# Changing a minibinder against a bacterial transcriptional regulator

Target, a bacterial transcriptional regulator (possibly one domain of it): MQASAIRRVRGRVAVLKALAHPVRVQLIEQLSRGERCVCEIHAIVGSDLTTVSKHLSVLKSAGLVSDERRGQQVFYTLLVPCLNSFVECVDAVVSRRLSEALEARGMTLEATKR

Starting binder: SEEARRAAIRANKILYSDLEIALAEHRVELAEKRAERERNGGPGDPDLEQDIRDNEDDIATVLEWLDAVAARIEELES

Computed backbone of the complex, before any changes:
């Protein structure tokens, strides 16, 4: 494999590794709806600011989001909007696999249908 | 079109191969962190324990994405 091809594969793998985490998927979904300040992101994801900041840093280092300070606030913007379509595709498969696993065990939400 | 379908199959197969590399790299990284924990005499470093949990979550997510991409390839080929 030529050196330029190796660099392209490494670049793609780095992006995929940055995306593949539950918190980072949630961040991508939120940012796909528009830019958000750190305070809004923290409120949506949870109270653990250190964890959210860590994951935003991973996304930024991979080139998937940018940040911009506006006064006392920092705003994040998704740089690659098509990422959310990929995540939706994955969600569809996960939902199908969960339904299949519940069916195989004879489990449905029938207990709640009353 | 048939041309668009074949392009999508090729793209998804590349994505699958890249995800396999990502999985392998995450597994090596996890093994290294677990070896560090053992050298430390077990769980005692909360930062390392969090790093291990994050790494385990990374692996689980990549495995889900591998399944999704495989299912998409199968759909496109059918």
């Amino acid at each position: 494999m030529q050196a330029s091809a190796i660099r392209r594969v490494r670049g793609r793998v780095a992006v995929l590794k940055a995306l593949a985490h539950p918190v980072r998927v949630q961040l991508i979904e939120q940012l796909s709806r528009g830019e958000r300040c750190v305070c809004e992101i923290h409120a949506i994801v949870g109270s653990d600011l250190t964890t959210v900041s860590k994951h935003l840093s991973v996304l930024k280092s991979a080139g998937l989001v940018s940040d911009e300070r506006r006064g006392q606030q920092v705003f994040y913007t998704l740089l690659v909007p098509c990422l959310n379509s990929f995540v939706e595709c994955v969600d569809a498969v996960v939902s199908r696999r969960l339904s299949e696993a519940l069916e195989a065990r004879g489990m449905t939400l029938e207990a709640t249908k009353r | 079109s048939e041309e668009a379908r074949r392009a999508a199959i090729r793209a998804n197969k590349i994505l699958y191969s890249d995800l396999e590399i990502a999985l392998a790299e995450h597994r090596v990284e996890l093994a290294e962190k677990r070896a560090e924990r053992e050298r430390n005499g077990g769980p005692g470093d909360p930062d390392l324990e969090q790093d291990i949990r994050d790494n385990e979550d990374d692996i689980a997510t990549v495995l889900e994405w591998l399944d999704a991409v495989a299912a998409r390839i199968e759909e496109l080929e059918s």

All structures and changes in binding described here were predicted by computation, not measured.

## Step 1: A22D + D57N

A22D + D57N came out far behind the starting design in the prediction. In that parent, A22 on the binder's first helix lay against target K17, while D57 on the second helix only grazed target H21 and P22. The variant could not be placed reliably on the target, so its contacts were unknown. Aspartate may have fitted poorly in alanine's small space, but the loss could not be assigned to either change.

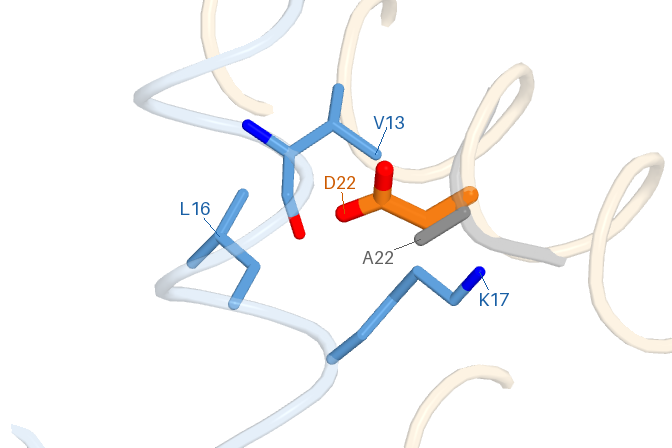
A22D near target V13, L16 and K17, overlaid on the parent's pose, with the old side chain gray, the new one orange and target residues blue. Throughout, dashed lines are the polar contacts of just the one model drawn; the discussion ignores those that don't recur across predictions.

## Step 2: L19A

L19A was predicted to be harmful. Binder L19, on the first helix, had made a hydrophobic contact with target L16. No dependable complex emerged with alanine, whose methyl group was probably too short to replace leucine there.

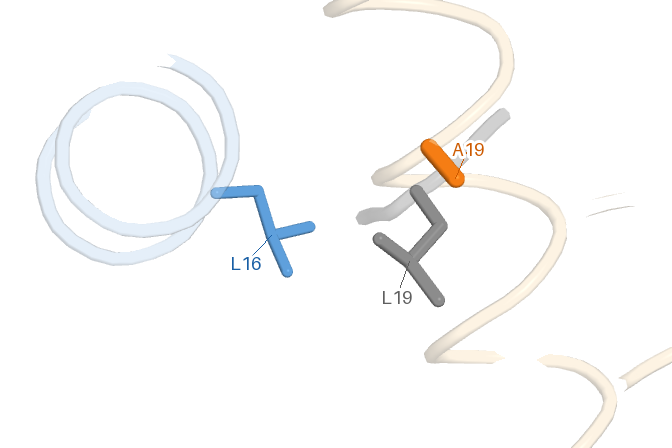
L19A beside target L16.

## Step 3: D57E

D57E was harmless in the prediction, finishing about level with the parent. Where aspartate had hardly reached target H21 and P22, the longer glutamate formed a hydrogen bond to H21. Elsewhere, binder A71 gained contact with target R97. These additions brought no clear advantage, and the change was not kept.

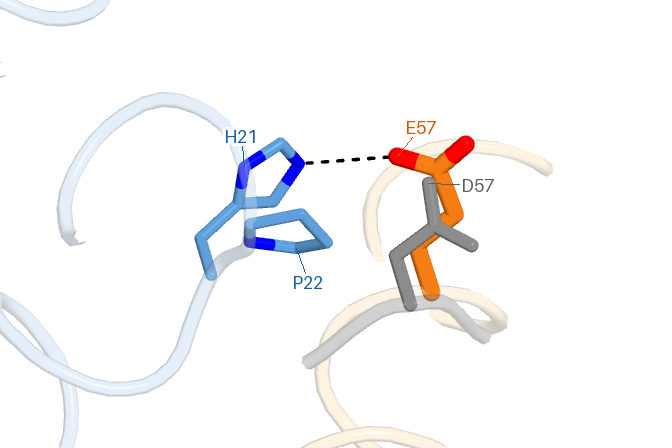
D57E with target H21 and P22.

## Step 4: I14R + D67N

The prediction put I14R + D67N behind the parent. Binder I14 had sat at the fringe of the interface near target R12, while D67 on the second helix had rested against target R97 and formed a salt bridge with it. The variant's placement was uncertain. Either a new positive charge near R12 or the loss of a negative one near R97 could have been responsible.

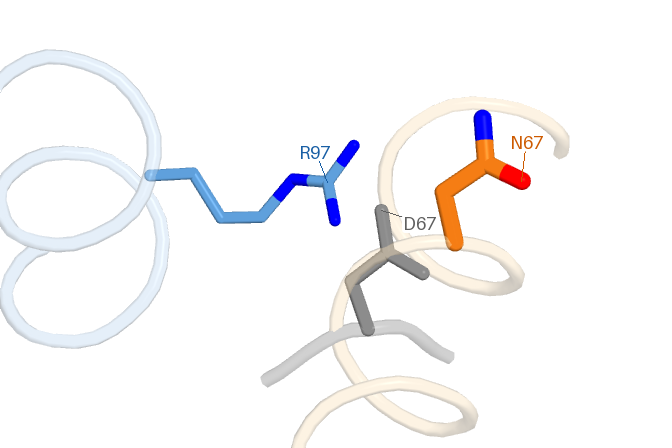
D67N next to target R97.

## Step 5: D18F + A68P

D18F + A68P was predicted to be very harmful. Binder D18 had touched target R12, V13 and L16, with a salt bridge to R12, and A68 had nestled against target V90 and V93. No reliable binding arrangement was found. Phenylalanine cannot form a salt bridge and proline tends to disrupt a helix, so both were plausible culprits.

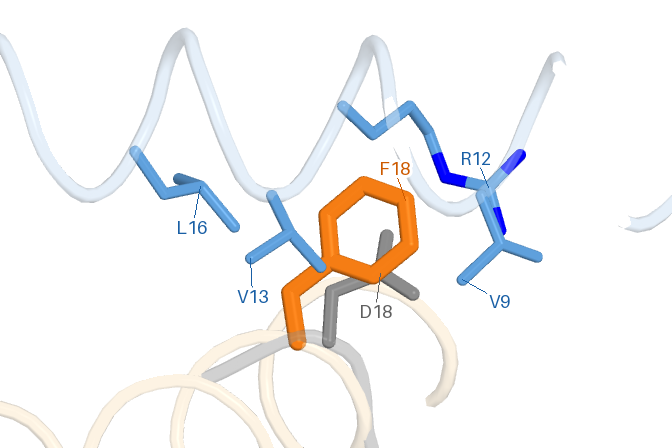
D18F overlaid on the parent's pose, among target V9, R12, V13 and L16.

## Step 6: D18E

D18E came out behind in the prediction. Glutamate preserved the charge that had paired with target R12, yet the complex was no longer modelled with confidence. Charge alone appeared insufficient, perhaps because the shorter aspartate fitted better alongside target V13 and L16.

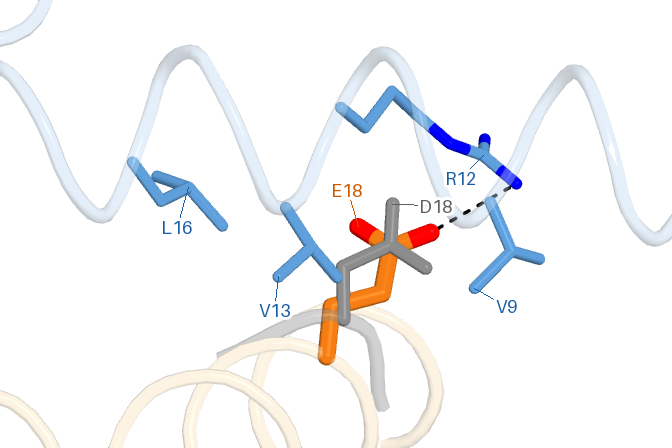
D18E with target V9, R12, V13 and L16.

## Step 7: E25N

The computed effect of E25N was harmful. Binder E25, like E29 a turn further along the first helix, had formed a salt bridge with target K17. The variant's contacts were unresolved, but the shorter, neutral asparagine would be expected to give up that pairing.

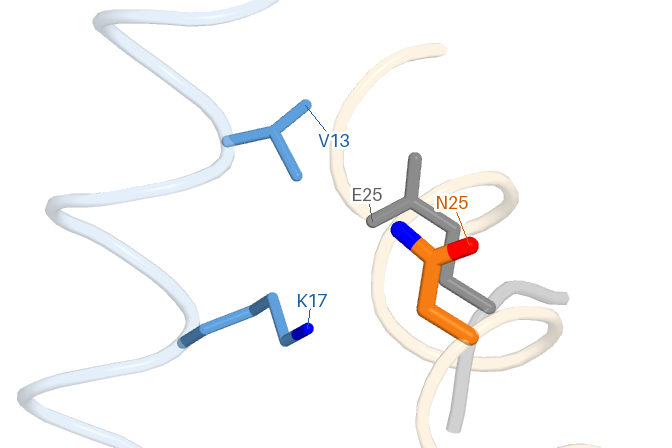
E25N near target V13 and K17.

## Step 8: T61I + A71V

T61I + A71V fell behind the parent in the prediction. On the binder's second helix, T61 had lain against target A20 and H21, and A71 had just brushed target V93 and R96. Both changes added hydrophobic bulk, and isoleucine also removed threonine's hydroxyl. With no trustworthy model of the complex, the contacts did not explain the loss.

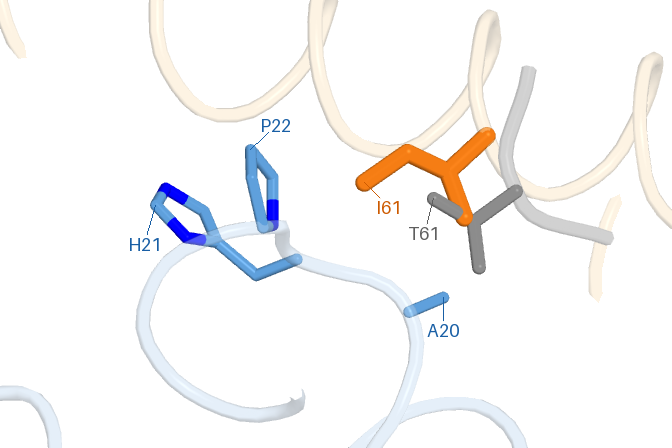
T61I beside target A20, H21 and P22.

## Step 9: L19W + D58F

The prediction left L19W + D58F far behind. Binder L19 had contacted target L16, and D58 on the second helix had formed a salt bridge with target R24. The variant had no well-defined position on the target. The large aromatic rings may have crowded the interface, though their effects could not be separated.

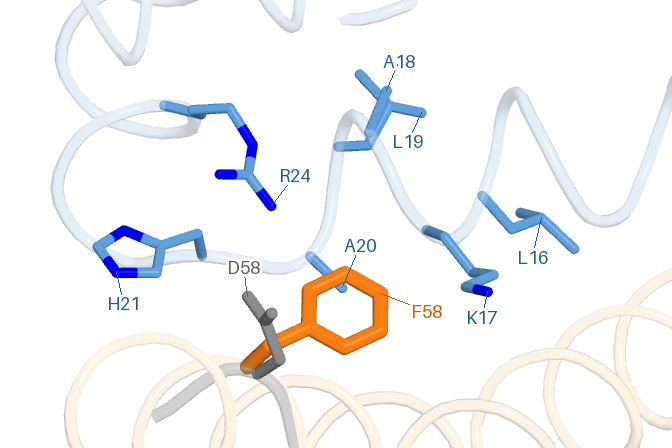
D58F overlaid on the parent's pose, with target L16, K17, A18, L19, A20, H21 and R24.

## Step 10: I14Q

I14Q was predicted to be harmful. Binder I14 had made only marginal contact with target R12, and glutamine gave no reliable complex to compare. So slight a contact did not account for the result.

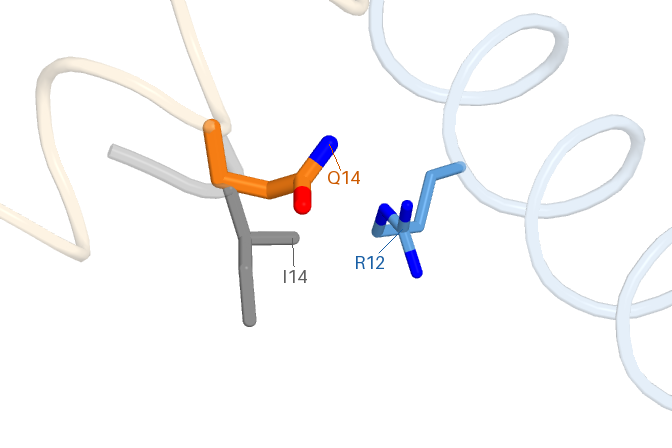
I14Q near target R12.

## Step 11: D18N

D18N also ended up behind in the prediction. Asparagine is close to aspartate in size but lacks the charge for a salt bridge with target R12, and the variant's binding geometry was uncertain. Together with D18E, this suggested that binder position 18 needed both a negative charge and a short side chain.

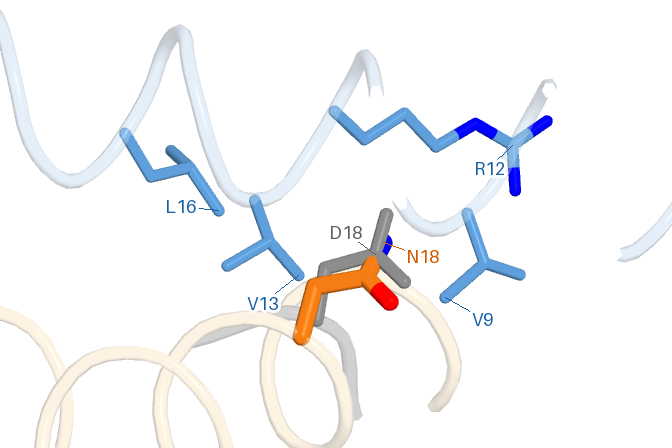
D18N among target V9, R12, V13 and L16.

## Step 12: D57H

D57H was harmful according to the prediction. Binder D57 had only skimmed target H21 and P22, and no convincing complex was obtained with histidine. Since glutamate had been tolerated, the position may have preferred an acidic side chain or had little room for a ring.

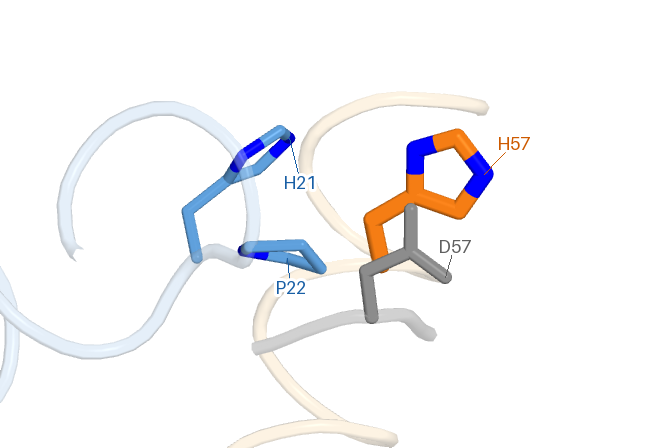
D57H beside target H21 and P22.

## Step 13: L19Y

With L19Y, the binder came out behind in the prediction. Tyrosine replaced the leucine that had met target L16, and the new contacts could not be established. Alanine, tyrosine and tryptophan (the last alongside another change) had all fared poorly here, suggesting a preference for a medium-sized aliphatic side chain.

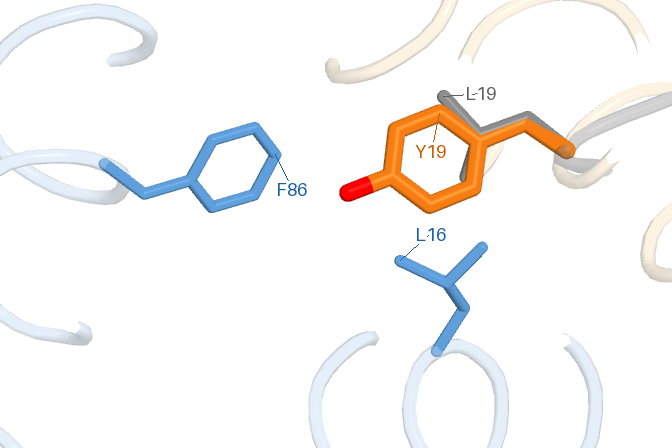
L19Y overlaid on the parent's pose, near target L16 and F86.

## Step 14: A22V + D67S

A22V + D67S was predicted to be harmful. In the parent, binder A22 had sat against target K17 and D67 had paired with target R97. The variant did not dock convincingly. Valine may have been too bulky, or serine's lack of charge may have mattered, but neither change was tested alone.

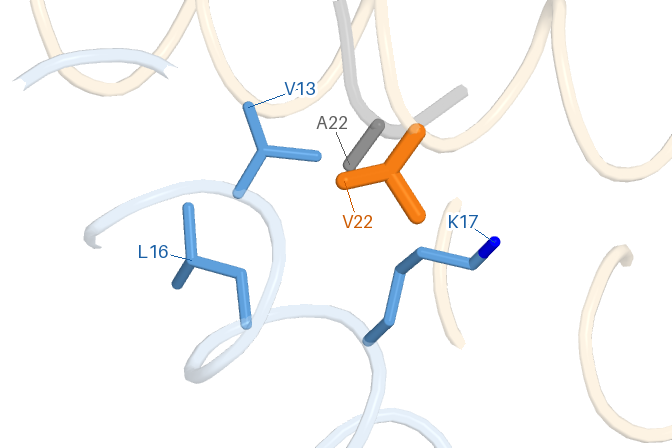
A22V with target V13, L16 and K17.

## Step 15: A71W

A71W came out ahead in the prediction. Alanine, toward the end of the binder's second helix, had scarcely reached target V93 and R96, whereas tryptophan lay against V93 and R97. Its broad ring probably helped by covering the valine and the nonpolar stretch of the arginine side chain. This variant became the new parent.

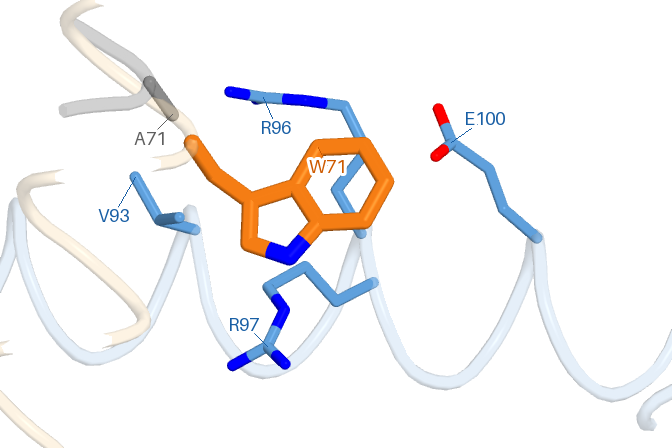
A71W with target V93, R96, R97 and E100.

## Step 16: W65F + D67E

Against the parent carrying W71, W65F + D67E was predicted to be very harmful. Binder W65 had covered a hydrophobic patch formed by target L19, A20, V25, F86 and V90, while D67 had formed its salt bridge with target R97. The variant's contacts could not be modelled reliably. Phenylalanine may have underfilled the patch, although the longer acid at position 67 could also have contributed.

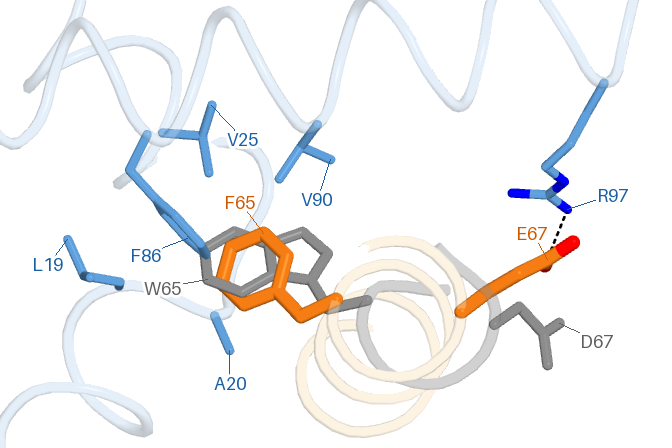
W65F + D67E with target L19, A20, V25, F86, V90 and R97.

## Step 17: H26L + D58S

H26L + D58S came out far ahead in the prediction. On the binder's first helix, L26 lay against target K17 as histidine had, perhaps matching the lysine's hydrocarbon stem better. On the second, S58 traded aspartate's salt bridge with target R24 for a hydrogen bond to the backbone of target A20.

Binder D54 also gained a hydrogen bond and close contact with target H21. Meanwhile, binder T61 lost touch with H21, and binder D18 with target V13 and L16. The small serine may have let the helix settle differently against the target's A20–H21 loop, but neither change could be credited alone. Both were kept.

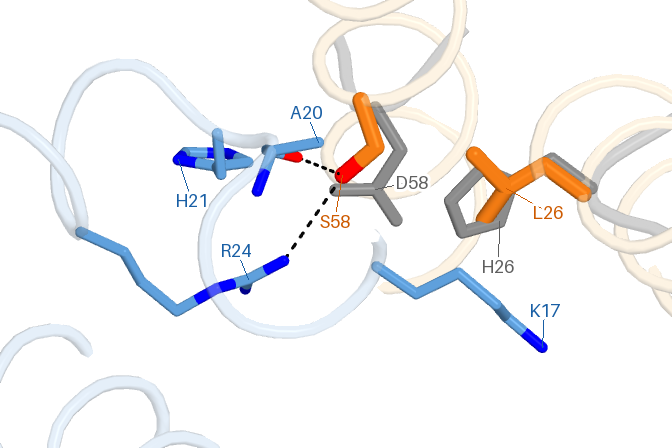
H26L + D58S with target K17, A20, H21 and R24.

## The final design

The best design combined H26L + D58S + A71W. It came out far ahead of the start in the prediction, with a confidently modelled interface.

Final binder: SEEARRAAIRANKILYSDLEIALAELRVELAEKRAERERNGGPGDPDLEQDIRDNEDSIATVLEWLDAVAWRIEELES

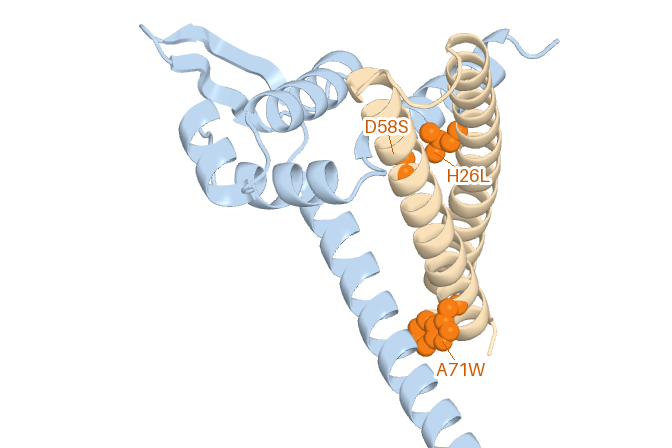
The final complex, with the target pale blue, the binder pale orange and side chains that differ from the start as orange spheres.

## What this target wants from a binder

The predictions favored a hydrophobic center, with binder L15 and L19 against target L16, and binder W65 over target L19, A20, F86 and V90. Further along, binder A68 and W71 met target V93. A large aromatic side chain suited position 71, and in the final model its neighboring target arginine was R96 rather than R97.

Around that center, the predictions favored acids facing the target's basic residues: binder D18 with R12, E25 and E29 with K17, D51 and D54 with K54, and E75 with R96. Of these, only positions 18 and 25 were varied. Not every salt bridge appeared essential, since the final model lacked those from positions 58 and 67. The favored combination instead had a small polar serine at 58, bonded to the backbone of target A20, and leucine at 26 against target K17.

The predictions argued against lengthening or neutralizing binder D18, replacing E25 with asparagine, making binder L19 tiny or aromatic, and introducing glutamine at 14 or histidine at 57. Proline at 68, phenylalanine at 58 or 65, and larger residues at 22 or 61 also warranted caution, though each was tested only alongside another change.